Mutating a minibinder against RPRD1B

The target was Regulation of nuclear pre-mRNA domain-containing protein 1B (RPRD1B).

Target sequence: MAGFNEDALKKKLDDLNMSQQSIQTVSLWLIHHKKHAHTVVNVWYRELVTASDSRKLTFMYLANDVIQNSKKKEYNREFWELGKFLTTWGVAAG

Starting binder: LSFSYLFYFFKFLAFASEDGDDDTTLKLMEDNLEELKEKRSKARAAGIPTDGLADAIIKIQESFIENFKANR

Predicted complex (target, then binder):
């Protein structure tokens, strides 16, 4: 089976584009690896903050597709935990 | 600021992931969306360029809320 690792994830994010096929293909792969949701969300955020504006939009559409198609709360919980951390940090920093 | 728009996105996701009644969840999501729209409107009125991130987040939240209503 194709295994999960951060290098594979970064490759998929590097190749990601705004097409519905690209987003759905990566989203399904992420949902298949939902046990790694913590790592996925953290890598996604790290890549998001350094991405160009157009790539930021692409990454947001990916996150939305994962959230809407995940029947389990693993990804929603991990995104929520990231948001909680950023809210605490953002209030102090900002 | 891209960070402040991300704050609304992650807060929205937190509301969407809560185990609560659907009416309360819907209200929290709708209130969050209205706050985000107001922030964008104030930035436009002040002549501050809005980036595409705010527009994308608003579109995503609107789509999610519509699906949430349809699946209740």
């Amino acid at each position: 089976m194709a295994g999960f690792n951060e290098d594979a994830l970064k490759k998929k994010l590097d190749d990601l584009n705004m097409s519905q096929q690209s987003i759905q293909t990566v989203s399904l792969w992420l949902i298949h690896h939902k046990k790694h949701a913590h790592t996925v969300v953290n890598v996604w955020y790290r890549e998001l903050v350094t991405a160009s504006d157009s790539r930021k939009l692409t990454f947001m559409y990916l996150a939305n597709d994962v959230i809407q198609n995940s029947k389990k709360k693993e990804y929603n919980r991990e995104f929520w935990e990231l948001g909680k951390f950023l809210t605490t940090w953002g209030v102090a920093a900002g | 600021l891209s960070f402040s728009y991300l704050f609304y996105f992650f807060k929205f996701l937190a509301f969407a992931s809560e185990d609560g009644d659907d009416d309360t969840t819907l209200k929290l999501m709708e209130d969050n969306l209205e706050e985000l729209k107001e922030k964008r409107s104030k930035a436009r009125a002040a002549g501050i360029p809005t980036d595409g991130l705010a527009d994308a987040i608003i579109k995503i939240q609107e789509s999610f809320i519509e699906n949430f209503k349809a699946n209740r």

All structures and outcomes here were computed, and none was tested in the laboratory.

The first variant made F10V+E18V, in the binder's first helix and the loop after it. The starting design, as incumbent, had no reliable placement on the target, so neither old residue had known partners. The pair was computed to be neutral. The binding mode remained unresolved, and the incumbent stayed.

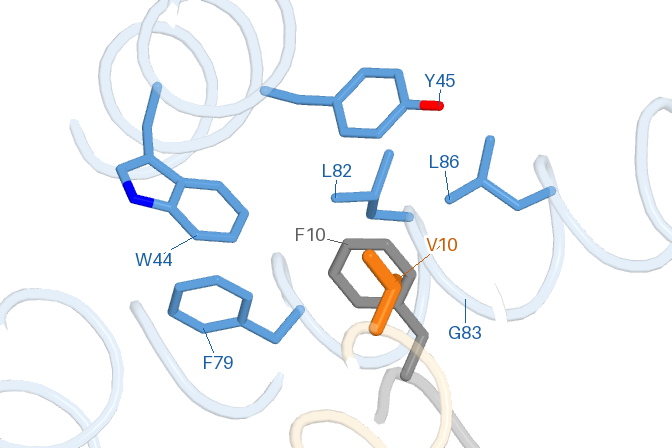
F10V near target W44, Y45, F79 and L86, with the old side chain gray, the new one orange and target residues blue. These views use one predicted model apiece and draw its polar contacts as dashes; the description keeps to bonds found in a majority of the models.

F7M+F10L+A14I+I57V changed the first and third helices, again at positions without known partners. This too was computed to make little difference. Exchanging these nonpolar side chains produced no dependable complex, and the mutations were dropped.

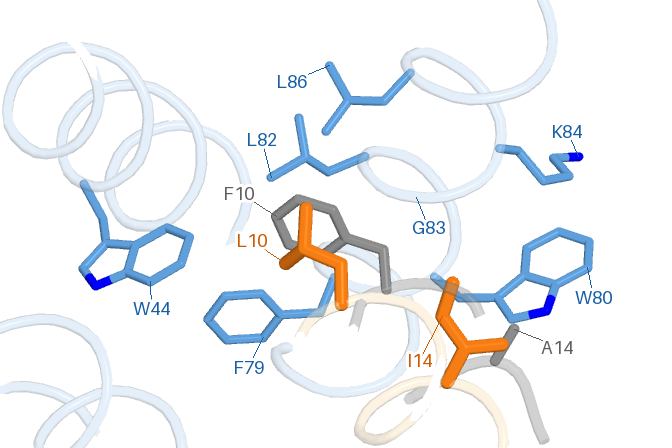
F10L and A14I near target W44, F79, W80 and K84.

F12Y+E18S altered the first helix and its loop in the same unplaced binder. The change was computed to be favorable and became the incumbent. A credible complex appeared, with binder Y12 hydrogen-bonded to target N64 and S18 making no lasting contact. The added hydroxyl may have helped fix the helix's position, although removing the glutamate could also have contributed.

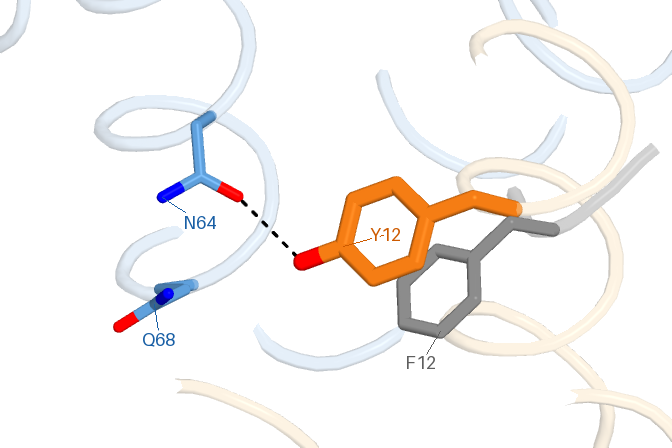
F12Y with target N64 and Q68.

Next came L1S+F7Y+S17G+I60M. Binder L1 had rested on target K56, F7 on T87, S17 on N76, and I60 on Y61 and N64. Together the mutations were computed to be strongly favorable, and all were kept. S1 lost its contact, Y7 stayed on T87, and G17 only brushed N76, R77 and W80. Binder M60 lay against target M60 and Y61, while binder Y12 and F64 gained packing on N64, and F64 also on Y61. Flexible methionine may have let the helices seat better, but no mutation was tested alone.

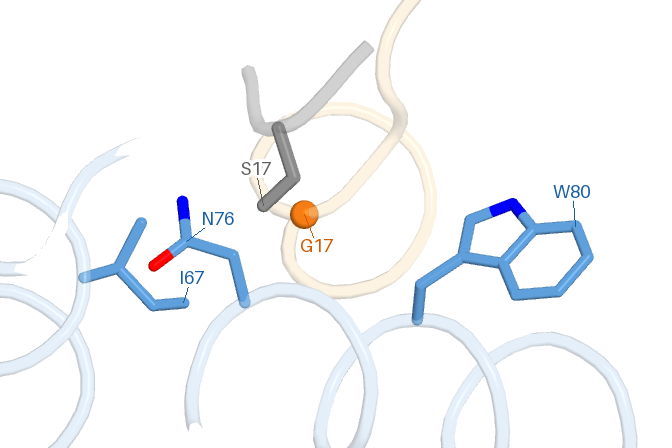
S17G with target I67, N76 and W80.

K11R+F15I replaced a first-helix lysine lying against target T87 and a phenylalanine with no stable partner. The result was computed to be favorable, giving a new incumbent. R11 still lay against T87 and I15 still had no stable partner, so the contacts did not explain the gain.

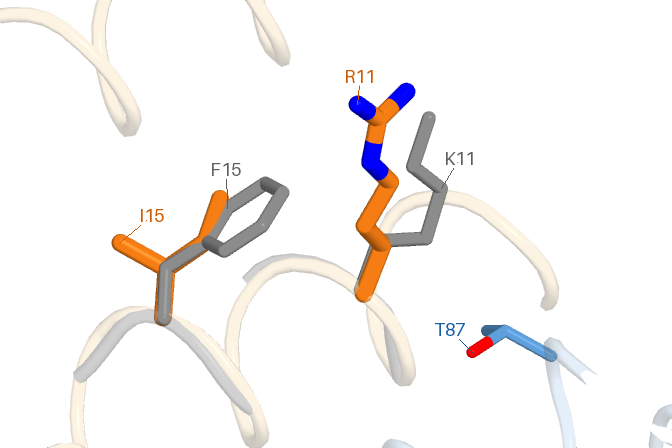
K11R and F15I with target T87.

In F10Q+L53H, the outgoing phenylalanine had packed against target Y45, L48 and L86, and the third-helix leucine against D53 and L57. The pair was computed to be strongly unfavorable and was discarded. The binder shifted, and Q10 retained only L86, although H53 kept its neighbors and added a hydrogen bond to the target D53 backbone. A polar amide probably covered the hydrophobic patch less well than a ring.

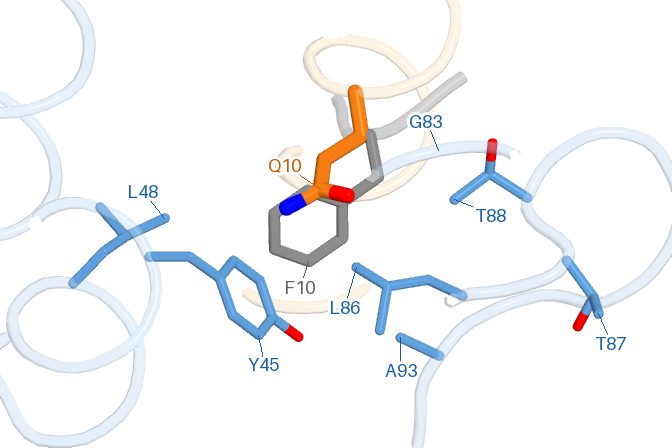
F10Q with target Y45, L48, L86 and T87.

Y7K+R11S replaced two binder residues that both leaned on target T87. A strongly unfavorable effect was computed, and the incumbent stood. K7 and S11 hardly reached T87, and farther along the helix L13 lost target W44 and A16 lost I67. Weakening both T87 contacts at once may have loosened the helix.

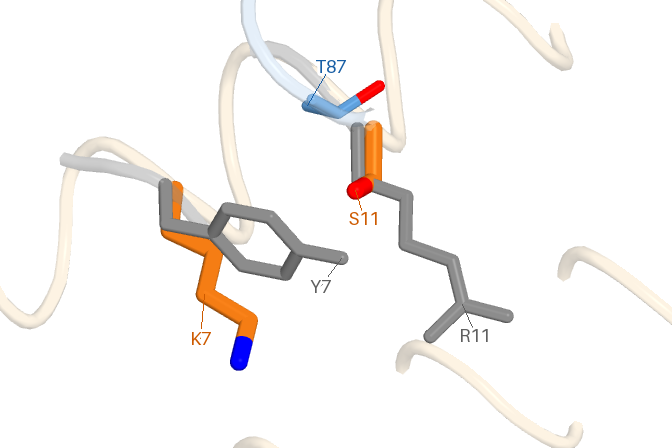
Y7K and R11S with target T87.

F9N+D22N removed a first-helix ring packed against target W44 and M60, and a second-helix aspartate that grazed K72. The variant was computed to be roughly neutral and was not adopted. N9 kept only target M60, and N22 made no persistent contact. Binder F10 gave up L48 and picked up W44 and M60, perhaps compensating for the missing ring.

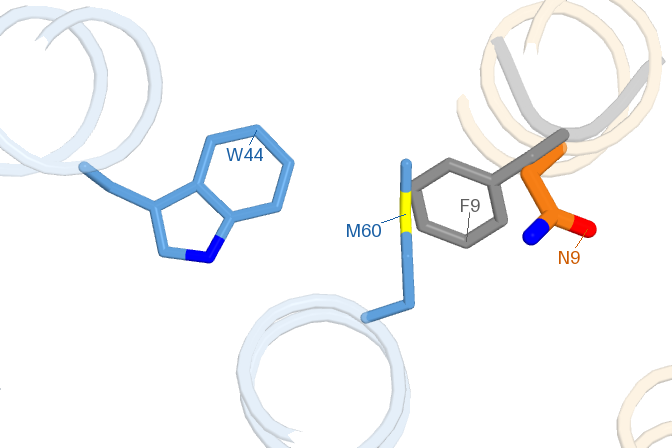
F9N with target W44 and M60.

F9H+A56I changed that same ring, along with a third-helix alanine resting on target L57. This combination was computed to be strongly unfavorable and was rejected. The binder took a different pose, with H9 on target M60 and hydrogen-bonded to N64, and I56 still on L57. Since asparagine had been tolerated at position 9, crowding by the branched isoleucine was a plausible cause, though histidine could not be excluded.

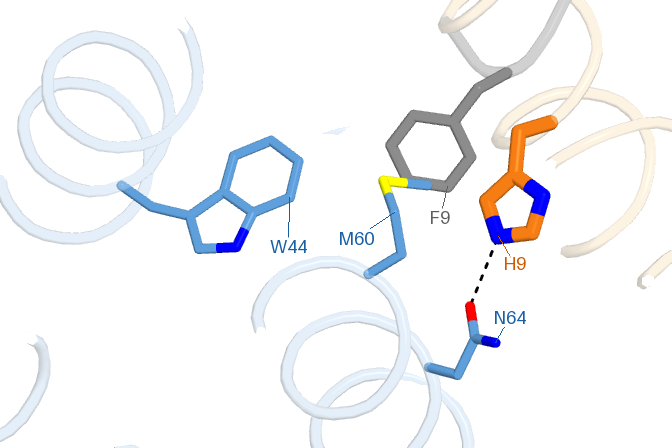
F9H with target W44, M60 and N64.

F3Y+M60F altered a first-helix phenylalanine without a regular partner and the binder methionine lying on target M60 and Y61. The outcome was computed to be strongly unfavorable, so neither was kept. Y3 skimmed Y45 and G90, and F60 retained the methionine's partners. The binder shifted, however, and its F10, Y12 and L13 lost packing on target L48, N64 and W44, respectively. The rigid ring at position 60 may have displaced it.

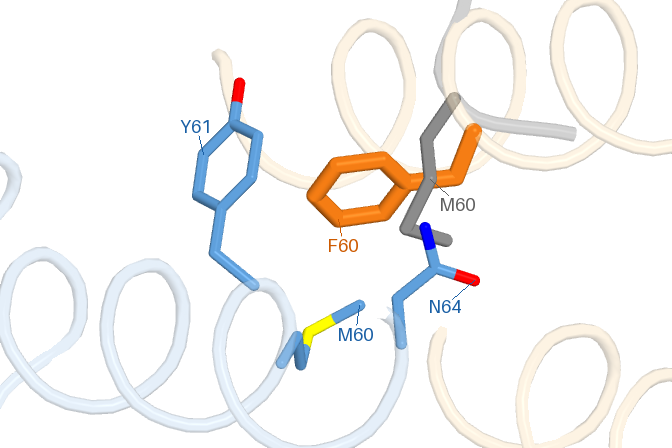
M60F with target M60, Y61 and N64, the old binder superimposed on the new pose.

F10Y+I57L made conservative changes to the ring on target Y45, L48 and L86 and the third-helix isoleucine on target M60. These were computed to be favorable and entered the incumbent. Both new residues kept the same partners, and binder Y12 gained a hydrogen bond to target Q68. Small changes in shape may have improved the fit while preserving the hydrophobic packing, but the credit could not be divided.

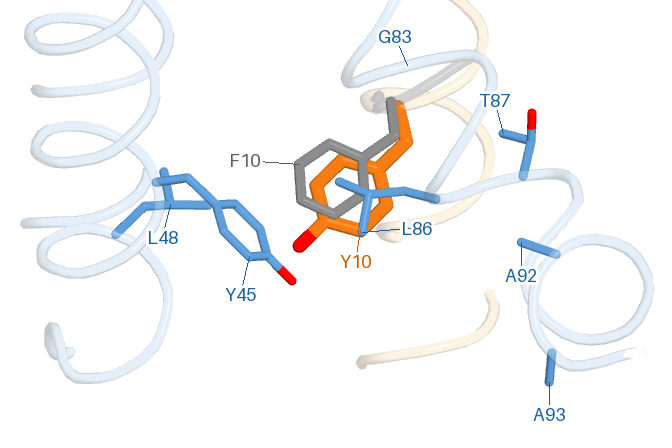
F10Y with target Y45, L48, L86 and T87.

G17Q+M60F replaced the glycine that lightly touched target N76, R77 and W80, and again the methionine on target M60 and Y61. It was computed to be unfavorable and was set aside. Q17 hydrogen-bonded to N76, and F60 added N64 to its partners, but the binder moved, taking Y7 off target T87, F9 off W44 and Y10 off Y45. Both variants carrying F60 had shifted and fared worse, suggesting that phenylalanine fitted poorly there.

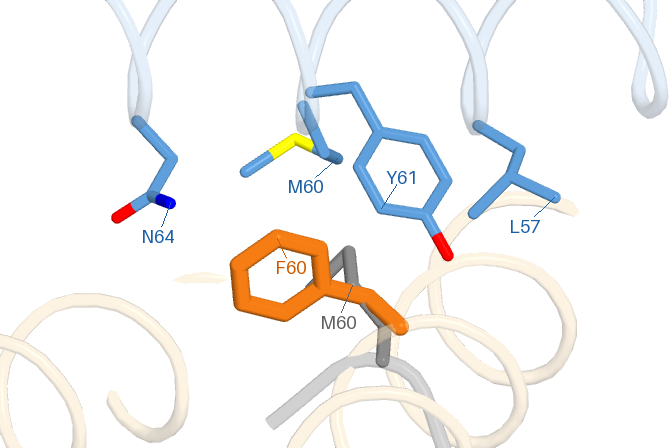
M60F with target L57, M60, Y61 and N64.

Y7T+N71Q exchanged the tyrosine on target T87 and a third-helix asparagine at the fringe of Q68. The computed effect was about neutral, leaving the incumbent in place. T7 scarcely met T87, Q71 remained marginal, and binder Y12 lost its hydrogen bond to Q68. A ring at position 7 thus seemed dispensable, at least with R11 present.

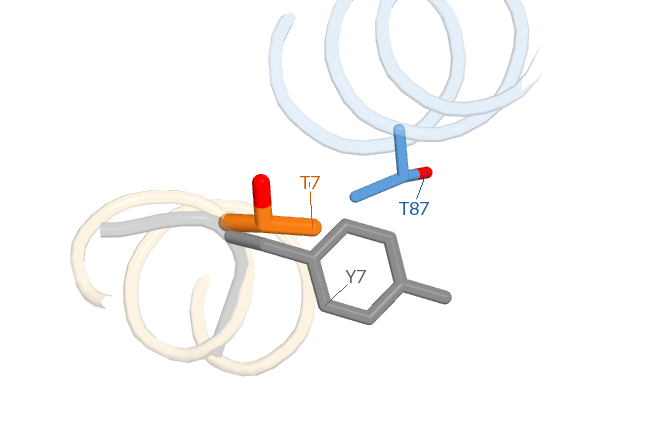
Y7T with target T87.

Y10R+N71H replaced the ring on target Y45, L48 and L86, along with that same fringe asparagine. The mutations were computed to be strongly unfavorable and were not retained. R10 kept Y45 and L86 and hydrogen-bonded to the L82 backbone, but lost L48. H71 had no lasting contact, binder Y12 lost its bond to Q68, and binder D51 came close to the like-charged target D53. Placing a charge on the hydrophobic patch was the likeliest cost.

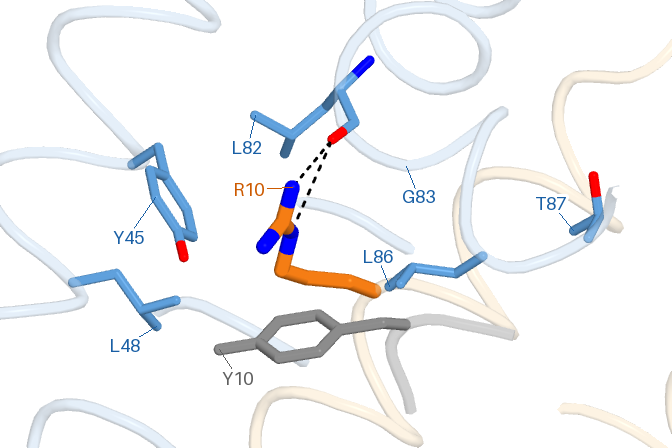
Y10R with target Y45, L48, L82 and L86.

Y12L+L57R removed the tyrosine hydrogen-bonded to target N64 and Q68 and the binder leucine packed against target M60. This was computed to be strongly unfavorable, and the incumbent remained. The binder could no longer be placed reliably. Leucine could not supply the hydrogen bonds, and arginine brought charge to a nonpolar contact, so either might have been responsible.

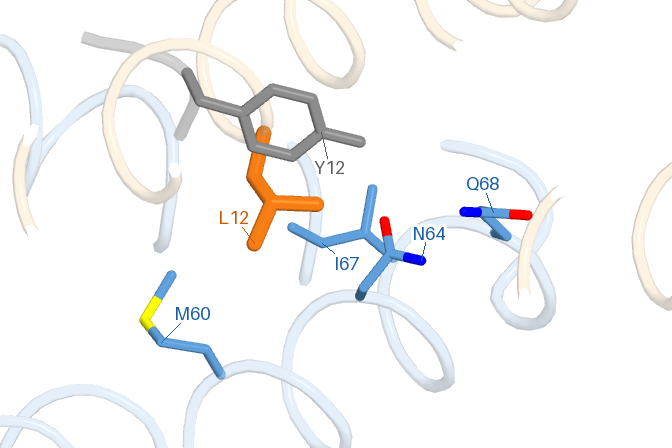
Y12L with target M60, N64, I67 and Q68.

Y7H+S18T changed the tyrosine on target T87 and a loop serine that grazed W80. The pair was computed to leave matters essentially unchanged and was not taken up. H7 packed against T87, while T18 only brushed K72 and W80. Both sites appeared tolerant of these similar side chains.

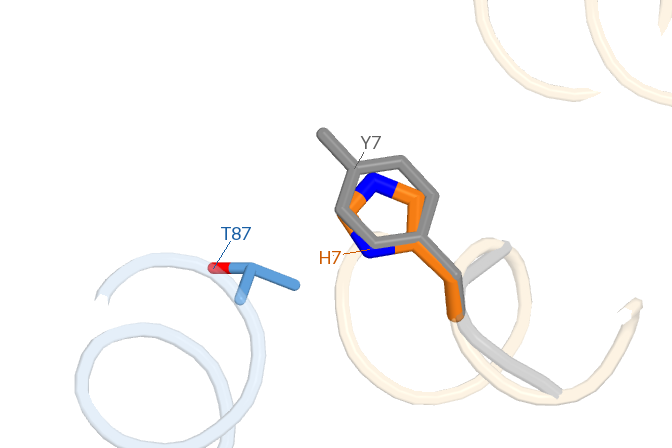
Y7H with target T87.

The best design was therefore the incumbent established by F10Y+I57L, which also carried L1S+F7Y+K11R+F12Y+F15I+S17G+E18S+I60M. It was computed to be far more favorable than the start, with a confidently predicted interface.

Final binder: SSFSYLYYFYRYLAIAGSDGDDDTTLKLMEDNLEELKEKRSKARAAGIPTDGLADALIKMQESFIENFKANR

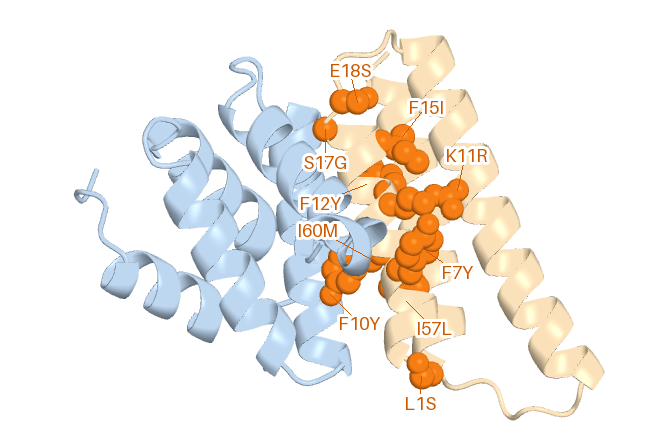
The final complex, with the target pale blue, the binder pale orange and side chains differing from the start as orange spheres.

The predictions favored a binder that met this target with its first and third helices. On the first, they favored an aromatic ring at position 10 over target Y45, L48 and L86, and tyrosine at 12 to hydrogen-bond with N64 and Q68. Binder L13 covered target W44 and F79, while small alanines at 14 and 16 lay against G83, K84 and I67. Positions 7 and 9 were more forgiving, and arginine at 11 maintained contact with T87.

On the third helix, the predictions favored nonpolar side chains: leucine at 53 against target D53, alanine at 56 against target L57, leucine at 57 against target M60, and flexible methionine at 60 against target M60 and Y61. Binder F64 packed against Y61 and N64, and both it and F68 made backbone hydrogen bonds to Q68.

With the caution that mutations always came in groups, the predictions argued against glutamine or arginine at 10, extra bulk at 56, phenylalanine at 60, weakening both T87 contacts together, and losing the tyrosine at 12 while adding charge at 57. A new hydrogen bond did not rescue variants that gave up hydrophobic packing.